Biochemist: This site on an ABM domain-containing protein mixes greasy side chains with charged and polar ones, across helices and strands. How does a nanobody cover the first kind while giving partners to the second?

The target: MTLKLIAEDFIQPEHLNAVLPLYQELVEKTRSESGCIAYDLYHDHKQKGHFVFIEEWMSREALDLHVQSEHFQRLVPLIDQYQIQAGRFTHLHRFEVLLSNKE

The starting nanobody: QLQLVESGGGLVQAGGSLRLSCTASGSTFQMGWFRQGPGKEREFVAYINVNTGTAYYADSVKGRFTISRDNAKNTLYLQMNSLKSEDTAVYYCAARSFENYRKPVWGKGTRVTVSS

The predicted pose of the binder on its target:
Amino acid sequence: MTLKLIAEDFIQPEHLNAVLPLYQELVEKTRSESGCIAYDLYHDHKQKGHFVFIEEWMSREALDLHVQSEHFQRLVPLIDQYQIQAGRFTHLHRFEVLLSNKE
Amino acid sequence: QLQLVESGGGLVQAGGSLRLSCTASGSTFQMGWFRQGPGKEREFVAYINVNTGTAYYADSVKGRFTISRDNAKNTLYLQMNSLKSEDTAVYYCAARSFENYRKPVWGKGTRVTVSS
């Protein structure tokens, strides 16, 4: 059973130049993980610094390996220093697919 | 709900040492320290992978600070040696658990003041 996740980051807008290379490396290396089905990062064009990850993982074990990966462990704390302290986090792994255009 | 309690802050002379502690109320896979000095923005100090013990440090503290963890006590330590006035800050513990892996839980902080 695959896991689907939506996660939101709220980055201080004055630090976007510092954070974007960290996000780029995180996305590139995460997409290379064998358990990663999808890992896409979006920037809210109406709210500077609001980022949304849309992720899909083959299993809970695949997600556990992801958070143990060298790139997650190194890059995510560096991004954390630029986060606005309050933010939202949504767990999609509690959701079942209702309607999908995938076979 | 994961909670973090820091301790060990205080006033210390330049060149001195302090050890900070952070106890987590639940299971974590990543723990670390951040700090915010007077008039400065929050910055990364150090973190540790709970499972492998691999540690990473900011360049400004490398060689002077050591992060470590006592797994049995679920407690994170930061040994700070050769302290300088620029190390004066509120130090925050941060941790991640699988329940909220995308966002860390933050402690309330412990103040370190380094006097000359």
């Amino acid at each position: 059973m695959t896991l689907k996740l939506i996660a939101e980051d709220f980055i201080q807008p004055e630090h976007l130049n510092a954070v974007l290379p960290l996000y780029q490396e995180l996305v590139e290396k995460t997409r290379s993980e064998s358990g990663c089905i999808a890992y896409d990062l979006y920037h809210d064009h109406k709210q500077k610094g609001h980022f949304v990850f849309i992720e899909e993982w083959m299993s809970r074990e695949a997600l556990d390996l992801h958070v143990q990966s060298e790139h997650f462990q190194r890059l995510v704390p560096l991004i954390d220093q630029y986060q606005i302290q309050a933010g939202r986090f949504t767990h999609l792994h509690r959701f079942e697919v209702l309607l999908s255009n995938k076979e | 709900q994961l909670q973090l309690v820091e301790s060990g802050g205080g006033l210390v002379q330049a060149g001195g040492s302090l050890r900070l502690s952070c106890t987590a109320s639940g299971s974590t896979f990543q723990m670390g320290w951040f700090r915010q000095g007077p008039g400065k923005e929050r910055e990364f100090v150090a973190y540790i992978n709970v499972n492998t013990g691999t540690a990473y440090y900011a360049d400004s503290v490398k060689g002077r600070f050591t992060i470590s963890r006592d797994n049995a006590k679920n407690t994170l330590y930061l040994q700070m040696n050769s302290l300088k006035s620029e190390d004066t800050a509120v130090y925050y513990c941060a941790a991640r658990s699988f329940e909220n892996y995308r966002k860390p839980v933050w402690g309330k902080g412990t103040r370190v003041t380094v006097s000359s």

Structural biologist: Each edit's effect is inferred from a modelled interface, so structures and outcomes alike are computed, not measured. Numbering runs sequentially along each chain, with no antibody scheme. Every step edits the best nanobody so far, the working design.

Biochemist: The binder's Y47 touches target Q73, R74 and P77, hydrogen-bonding to the backbone of the first two. How does Y47F fare against the start?

Structural biologist: It is predicted to fare better, and becomes the working design. F47 keeps only P77, while binder Q30 and Y56 gain contact with target Q73. Dropping the hydroxyl may let those neighbours settle against the helix.

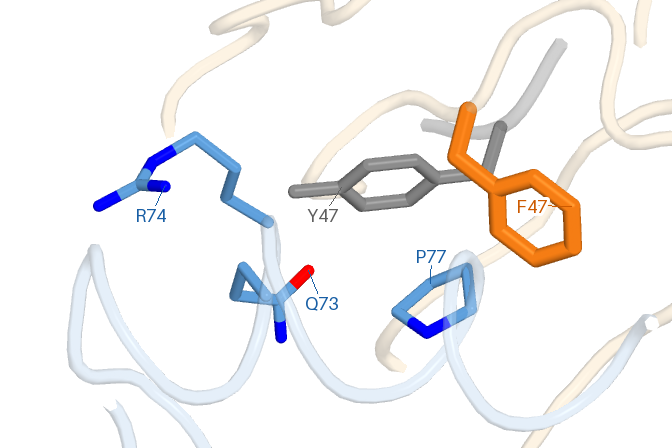
Y47F beside target Q73, R74 and P77, with the old side chain gray, the new orange and target residues blue. These views use one predicted model apiece and draw its polar contacts as dashes; the discussion ignores those that don't recur across predictions.

Biochemist: Binder N51 hydrogen-bonds to target Q68. Does N51Y disrupt association?

Structural biologist: Yes, predicted association weakens, so N51 stays. Tyrosine rests against Q68 without the hydrogen bond, suggesting the small amide is the better partner.

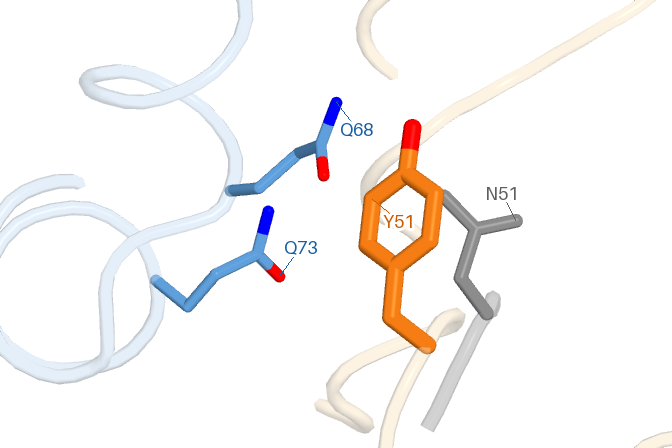
N51Y with target Q68 and Q73.

Biochemist: Binder Y101 lies against target L63, V67 and F89. I need something at least as good as the working design. Does Y101F clear that bar?

Structural biologist: Yes, it matches it in the prediction, though ties aren't carried forward. Phenylalanine retains those contacts and adds target F72, so the ring seems sufficient here.

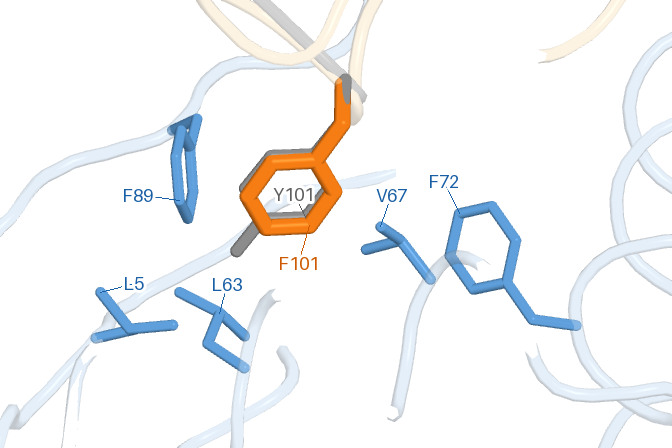
Y101F among target L63, V67, F72 and F89.

Biochemist: Binder F29 covers target V67 and F72. I'm worried F29I might wreck binding. Should I be?

Structural biologist: No, it seems to leave predicted binding alone. Isoleucine loses F72 but holds V67, perhaps enough hydrophobic contact to break even. F29 stays.

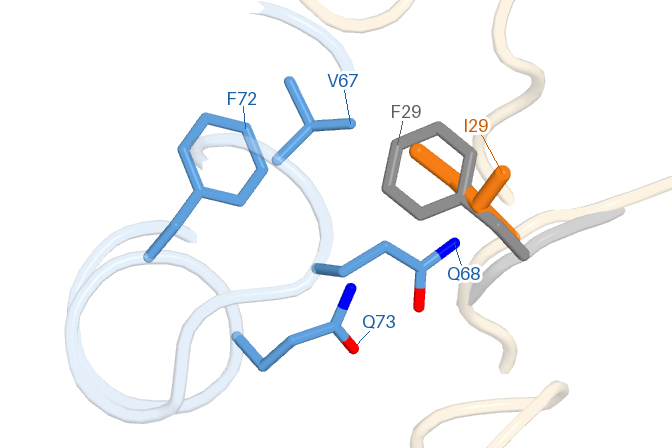
F29I beside target V67 and F72.

Biochemist: Binder N49 rests on target Q73. How does binding shift, if at all, with N49I?

Structural biologist: Predicted binding shifts sharply downward. Isoleucine still meets Q73, but binder F44 loses target P77 and binder Y56 loses Q73. A branched, greasy side chain may unsettle this polar stretch.

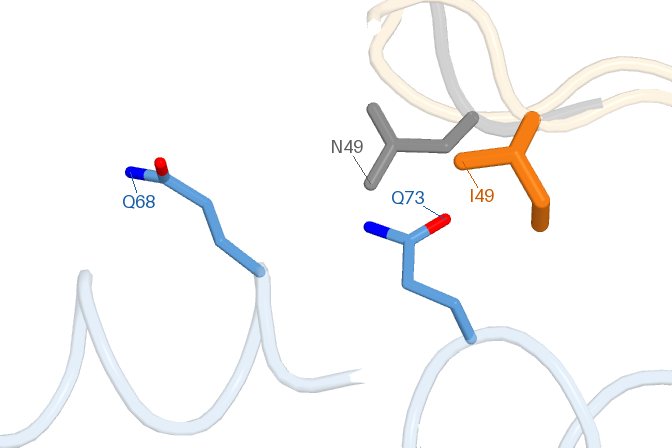
N49I near target Q68 and Q73.

Biochemist: Back to binder F29, on target V67 and F72. How does F29W compare with the working design?

Structural biologist: It fares far worse in the model. Tryptophan keeps both contacts, but binder F98 comes off target D64 and V67. The larger ring probably crowds the neighbouring loop.

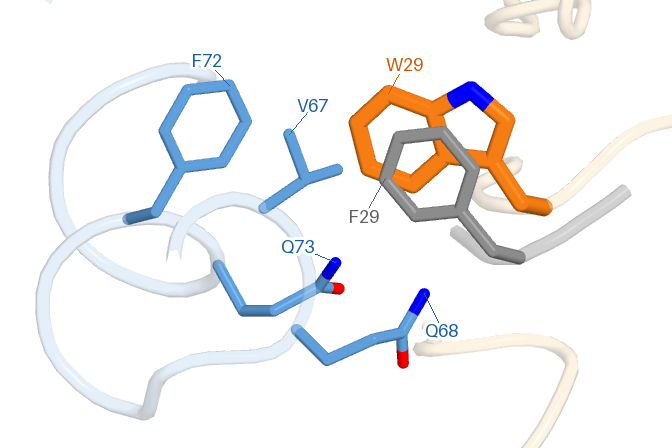
F29W with target V67 and F72.

Biochemist: Binder Y56 leans on target Q73 and R74. Does Y56H disrupt association?

Structural biologist: No, computed association is unaffected. Histidine keeps R74 alone, so the Q73 contact looks dispensable. Y56 remains.

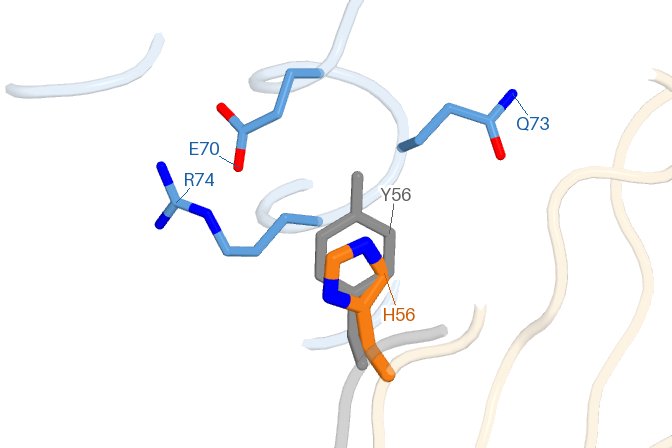
Y56H near target E70, Q73 and R74.

Biochemist: Binder F98 touches target D64, V67 and Q68. Is F98Y at least as good as the working design?

Structural biologist: Yes, it is predicted to surpass it, and joins Y47F. Tyrosine stays on V67 and hydrogen-bonds to Q68, while binder N100 reaches target F89. A ring with a polar tip plausibly suits this border between greasy and polar surface.

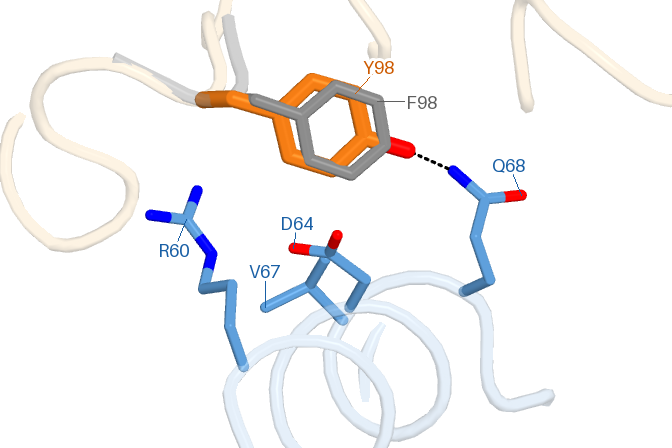
F98Y among target R60, D64, V67 and Q68.

Biochemist: Binder K103 contacts target A86. Should I worry about K103W?

Structural biologist: No, modelled binding holds steady. Tryptophan spreads across target Q83, A86 and G87, but covering more of this loop apparently earns nothing, so K103 stays.

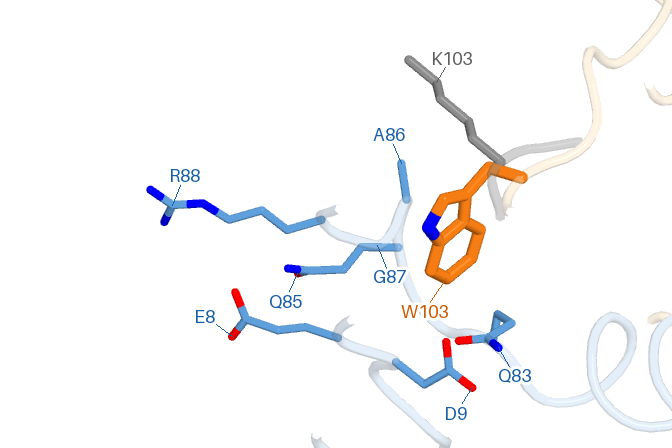
K103W beside target Q83, A86 and G87.

Biochemist: Binder N100 sits against target F89. Can you tell me how binding shifts with N100D?

Structural biologist: It doesn't shift in the prediction. Aspartate, similar in shape, keeps F89, and its charge seems tolerated. N100 remains.

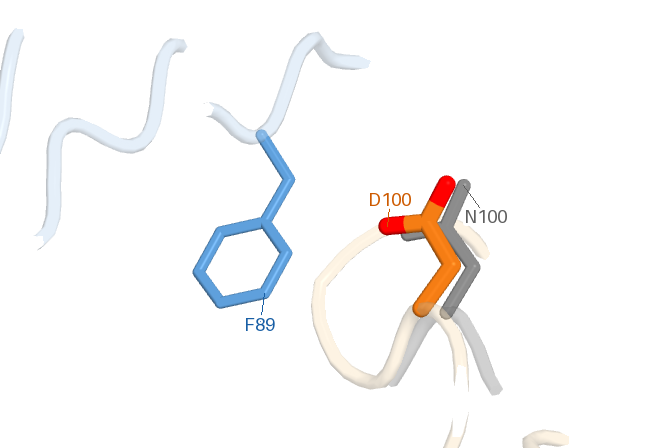
N100D next to target F89.

Biochemist: Binder R102 forms a salt bridge with target D9 and touches A7, F53 and F89 on the strands. How does R102W fare?

Structural biologist: About equally, as computed, so R102 stays. Tryptophan retains only F89, and the contacts don't explain why losing the rest costs so little.

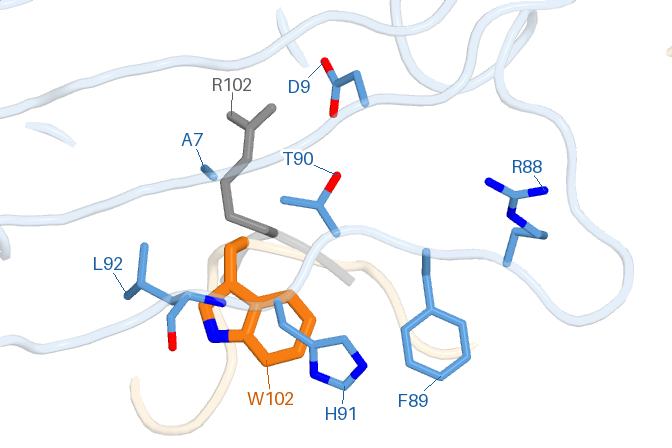
R102W with target A7, D9 and F89.

Biochemist: In the working design, binder N49 hydrogen-bonds to target Q68 and touches Q73. Does N49S disrupt association?

Structural biologist: Yes, association is expected to suffer. Serine keeps Q73 but loses the bond, and binder Y101 leaves target F89. Since isoleucine also loses ground, asparagine's combination of reach and polarity probably matters.

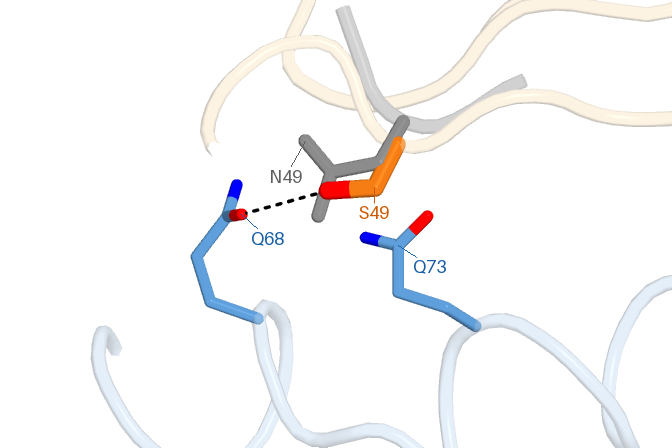
N49S beside target Q68 and Q73.

Biochemist: Binder F29 still lies on target V67 and F72. Does F29Y meet the working design's standard?

Structural biologist: Yes, and exceeds it in the prediction, so it is kept alongside Y47F and F98Y. The ring's partners are unchanged. Binder Y98's backbone now bonds to target R60, and binder Y101 gains target L5 and a hydrogen bond to E55, although binder N100 and R102 lose some strand contacts. The benefit may come indirectly, from reseating that loop.

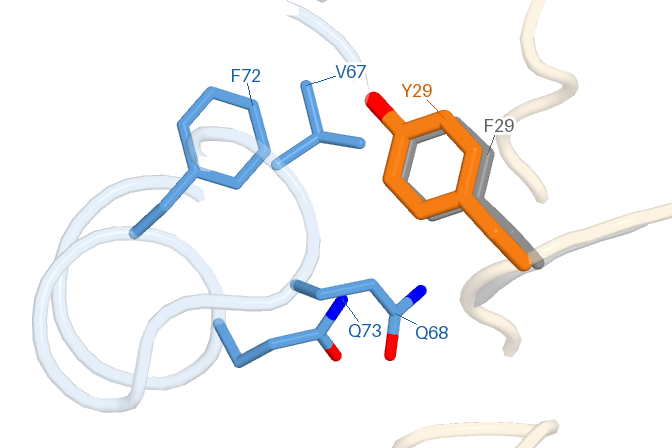
F29Y near target V67 and F72.

Biochemist: Binder F47 touches target P77. Should I worry about F47Y, which restores the starting residue?

Structural biologist: Yes, binding is predicted to worsen. Tyrosine regains its bonds to the backbone of target Q73 and R74, but binder N51 loses its bond to target Q68, and binder Y56 leaves Q73. As in the first step, the hydroxyl seems to cost its neighbours more than it contributes.

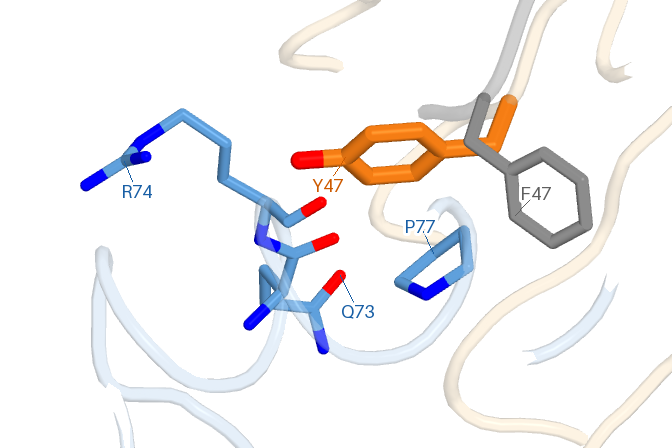
F47Y with target Q73, R74 and P77.

Biochemist: Binder Y101 now nestles among target L5, L63, V67 and F89, hydrogen-bonding to E55 and H66. How does binding shift, if at all, with Y101R?

Structural biologist: Steeply downward, by prediction. The variant can't be placed reliably on the target, so its contacts are unknown. Presumably a flexible, charged chain is a poor substitute for a ring in this largely hydrophobic pocket.

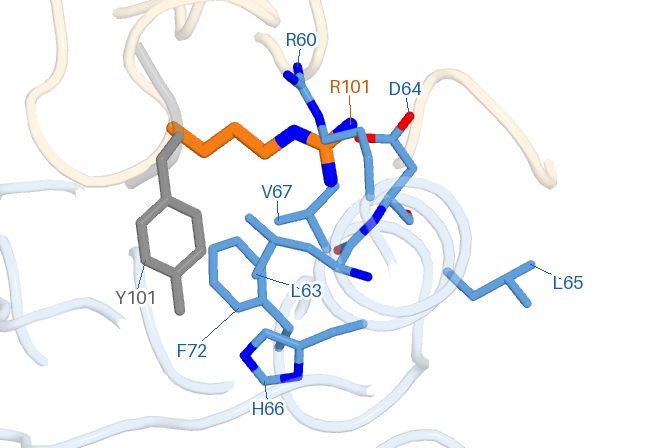
Y101R laid onto the earlier design's pose, near target L63, H66, V67 and F72.

Biochemist: Binder R96 makes a salt bridge with target D80. Briefly, how does R96N fare?

Structural biologist: Far worse, the model says. Asparagine finds no lasting partner, and binder R42 loses its bond to D80's backbone. Arginine's length and charge likely anchor this region.

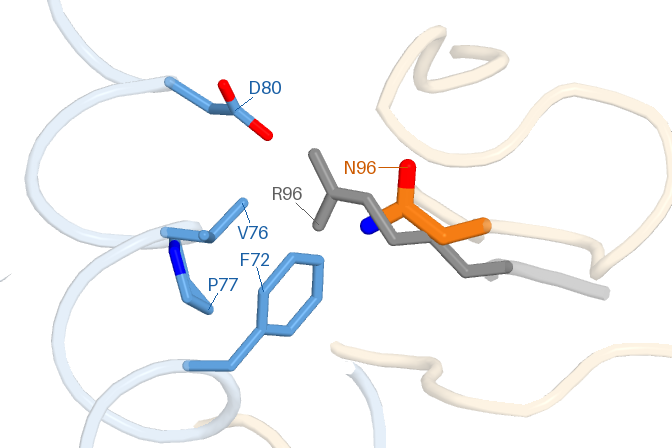
R96N with target F72, V76, P77 and D80.

Biochemist: Binder Y29 covers target V67 and F72. Does Y29V disrupt association?

Structural biologist: Yes, modelled association declines. Valine keeps V67 and its backbone bonds to target Q73, but F72 is lost, and binder Y101 loses target L5 and its bond to H66. Isoleucine gives up F72 and still matches phenylalanine, so the cost may lie in losing tyrosine's influence on the neighbouring loop.

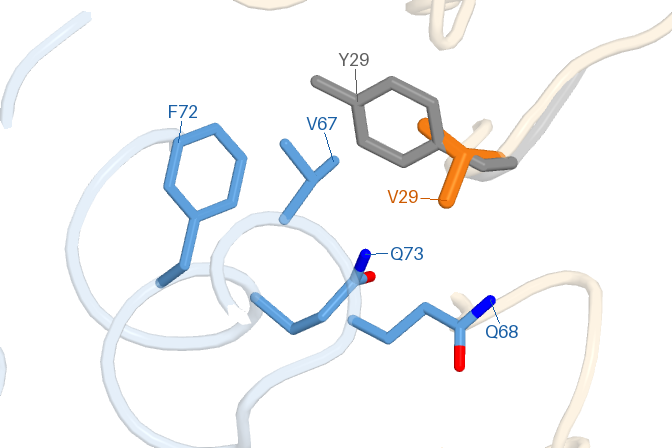
Y29V beside target V67, F72 and Q73.

Biochemist: Binder K103 now touches target F89. Does K103Q at least equal the working design?

Structural biologist: Yes, it is a predicted match, so K103 stays. Glutamine keeps F89 and bonds to the backbone of target G87. As with tryptophan, extra contact here seems to add little.

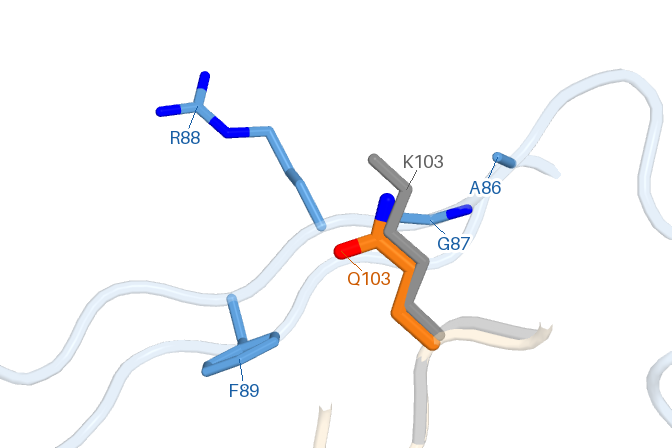
K103Q near target G87 and F89.

Biochemist: Which design comes out best overall?

Structural biologist: The one carrying F29Y, Y47F and F98Y. It is predicted to bind far better than the start, with a confidently modelled interface.

Its sequence: QLQLVESGGGLVQAGGSLRLSCTASGSTYQMGWFRQGPGKEREFVAFINVNTGTAYYADSVKGRFTISRDNAKNTLYLQMNSLKSEDTAVYYCAARSYENYRKPVWGKGTRVTVSS

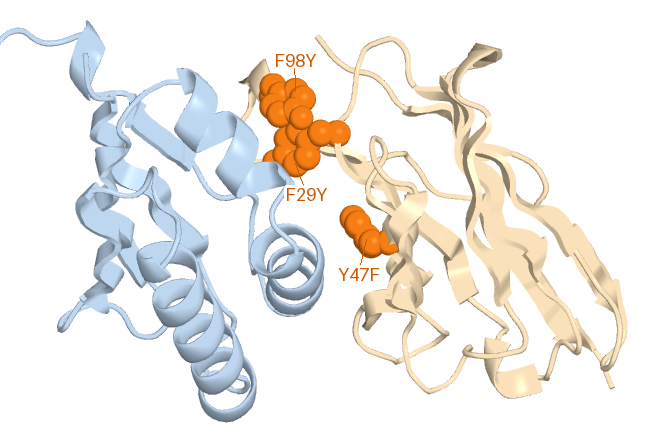
The whole final complex, target pale blue and binder pale orange, with the side chains from F29Y, Y47F and F98Y as orange spheres.

Biochemist: So what does this target want from a binder?

Structural biologist: The predictions favor aromatic rings around target V67: tyrosine at binder positions 29 and 98, and a ring at 101, where phenylalanine ties with tyrosine, at least before the edits at 29 and 98. They favor phenylalanine at binder 47 against target P77, asparagines at binder 49 and 51 for target Q68, and arginine at binder 96 for target D80. Binder Q30, F34, R42 and F44 also line the interface, but no edit tests them, while binder 56, 100, 102 and 103 tolerate the replacements tried without gain.

Above all, the predictions argue against tryptophan at binder 29, isoleucine at 49, arginine at 101 and giving up the salt bridge at 96. They also favor judging each hydroxyl by its surroundings, since the same group that helps at 29 and 98 hurts at 47, despite the hydrogen bonds it makes there.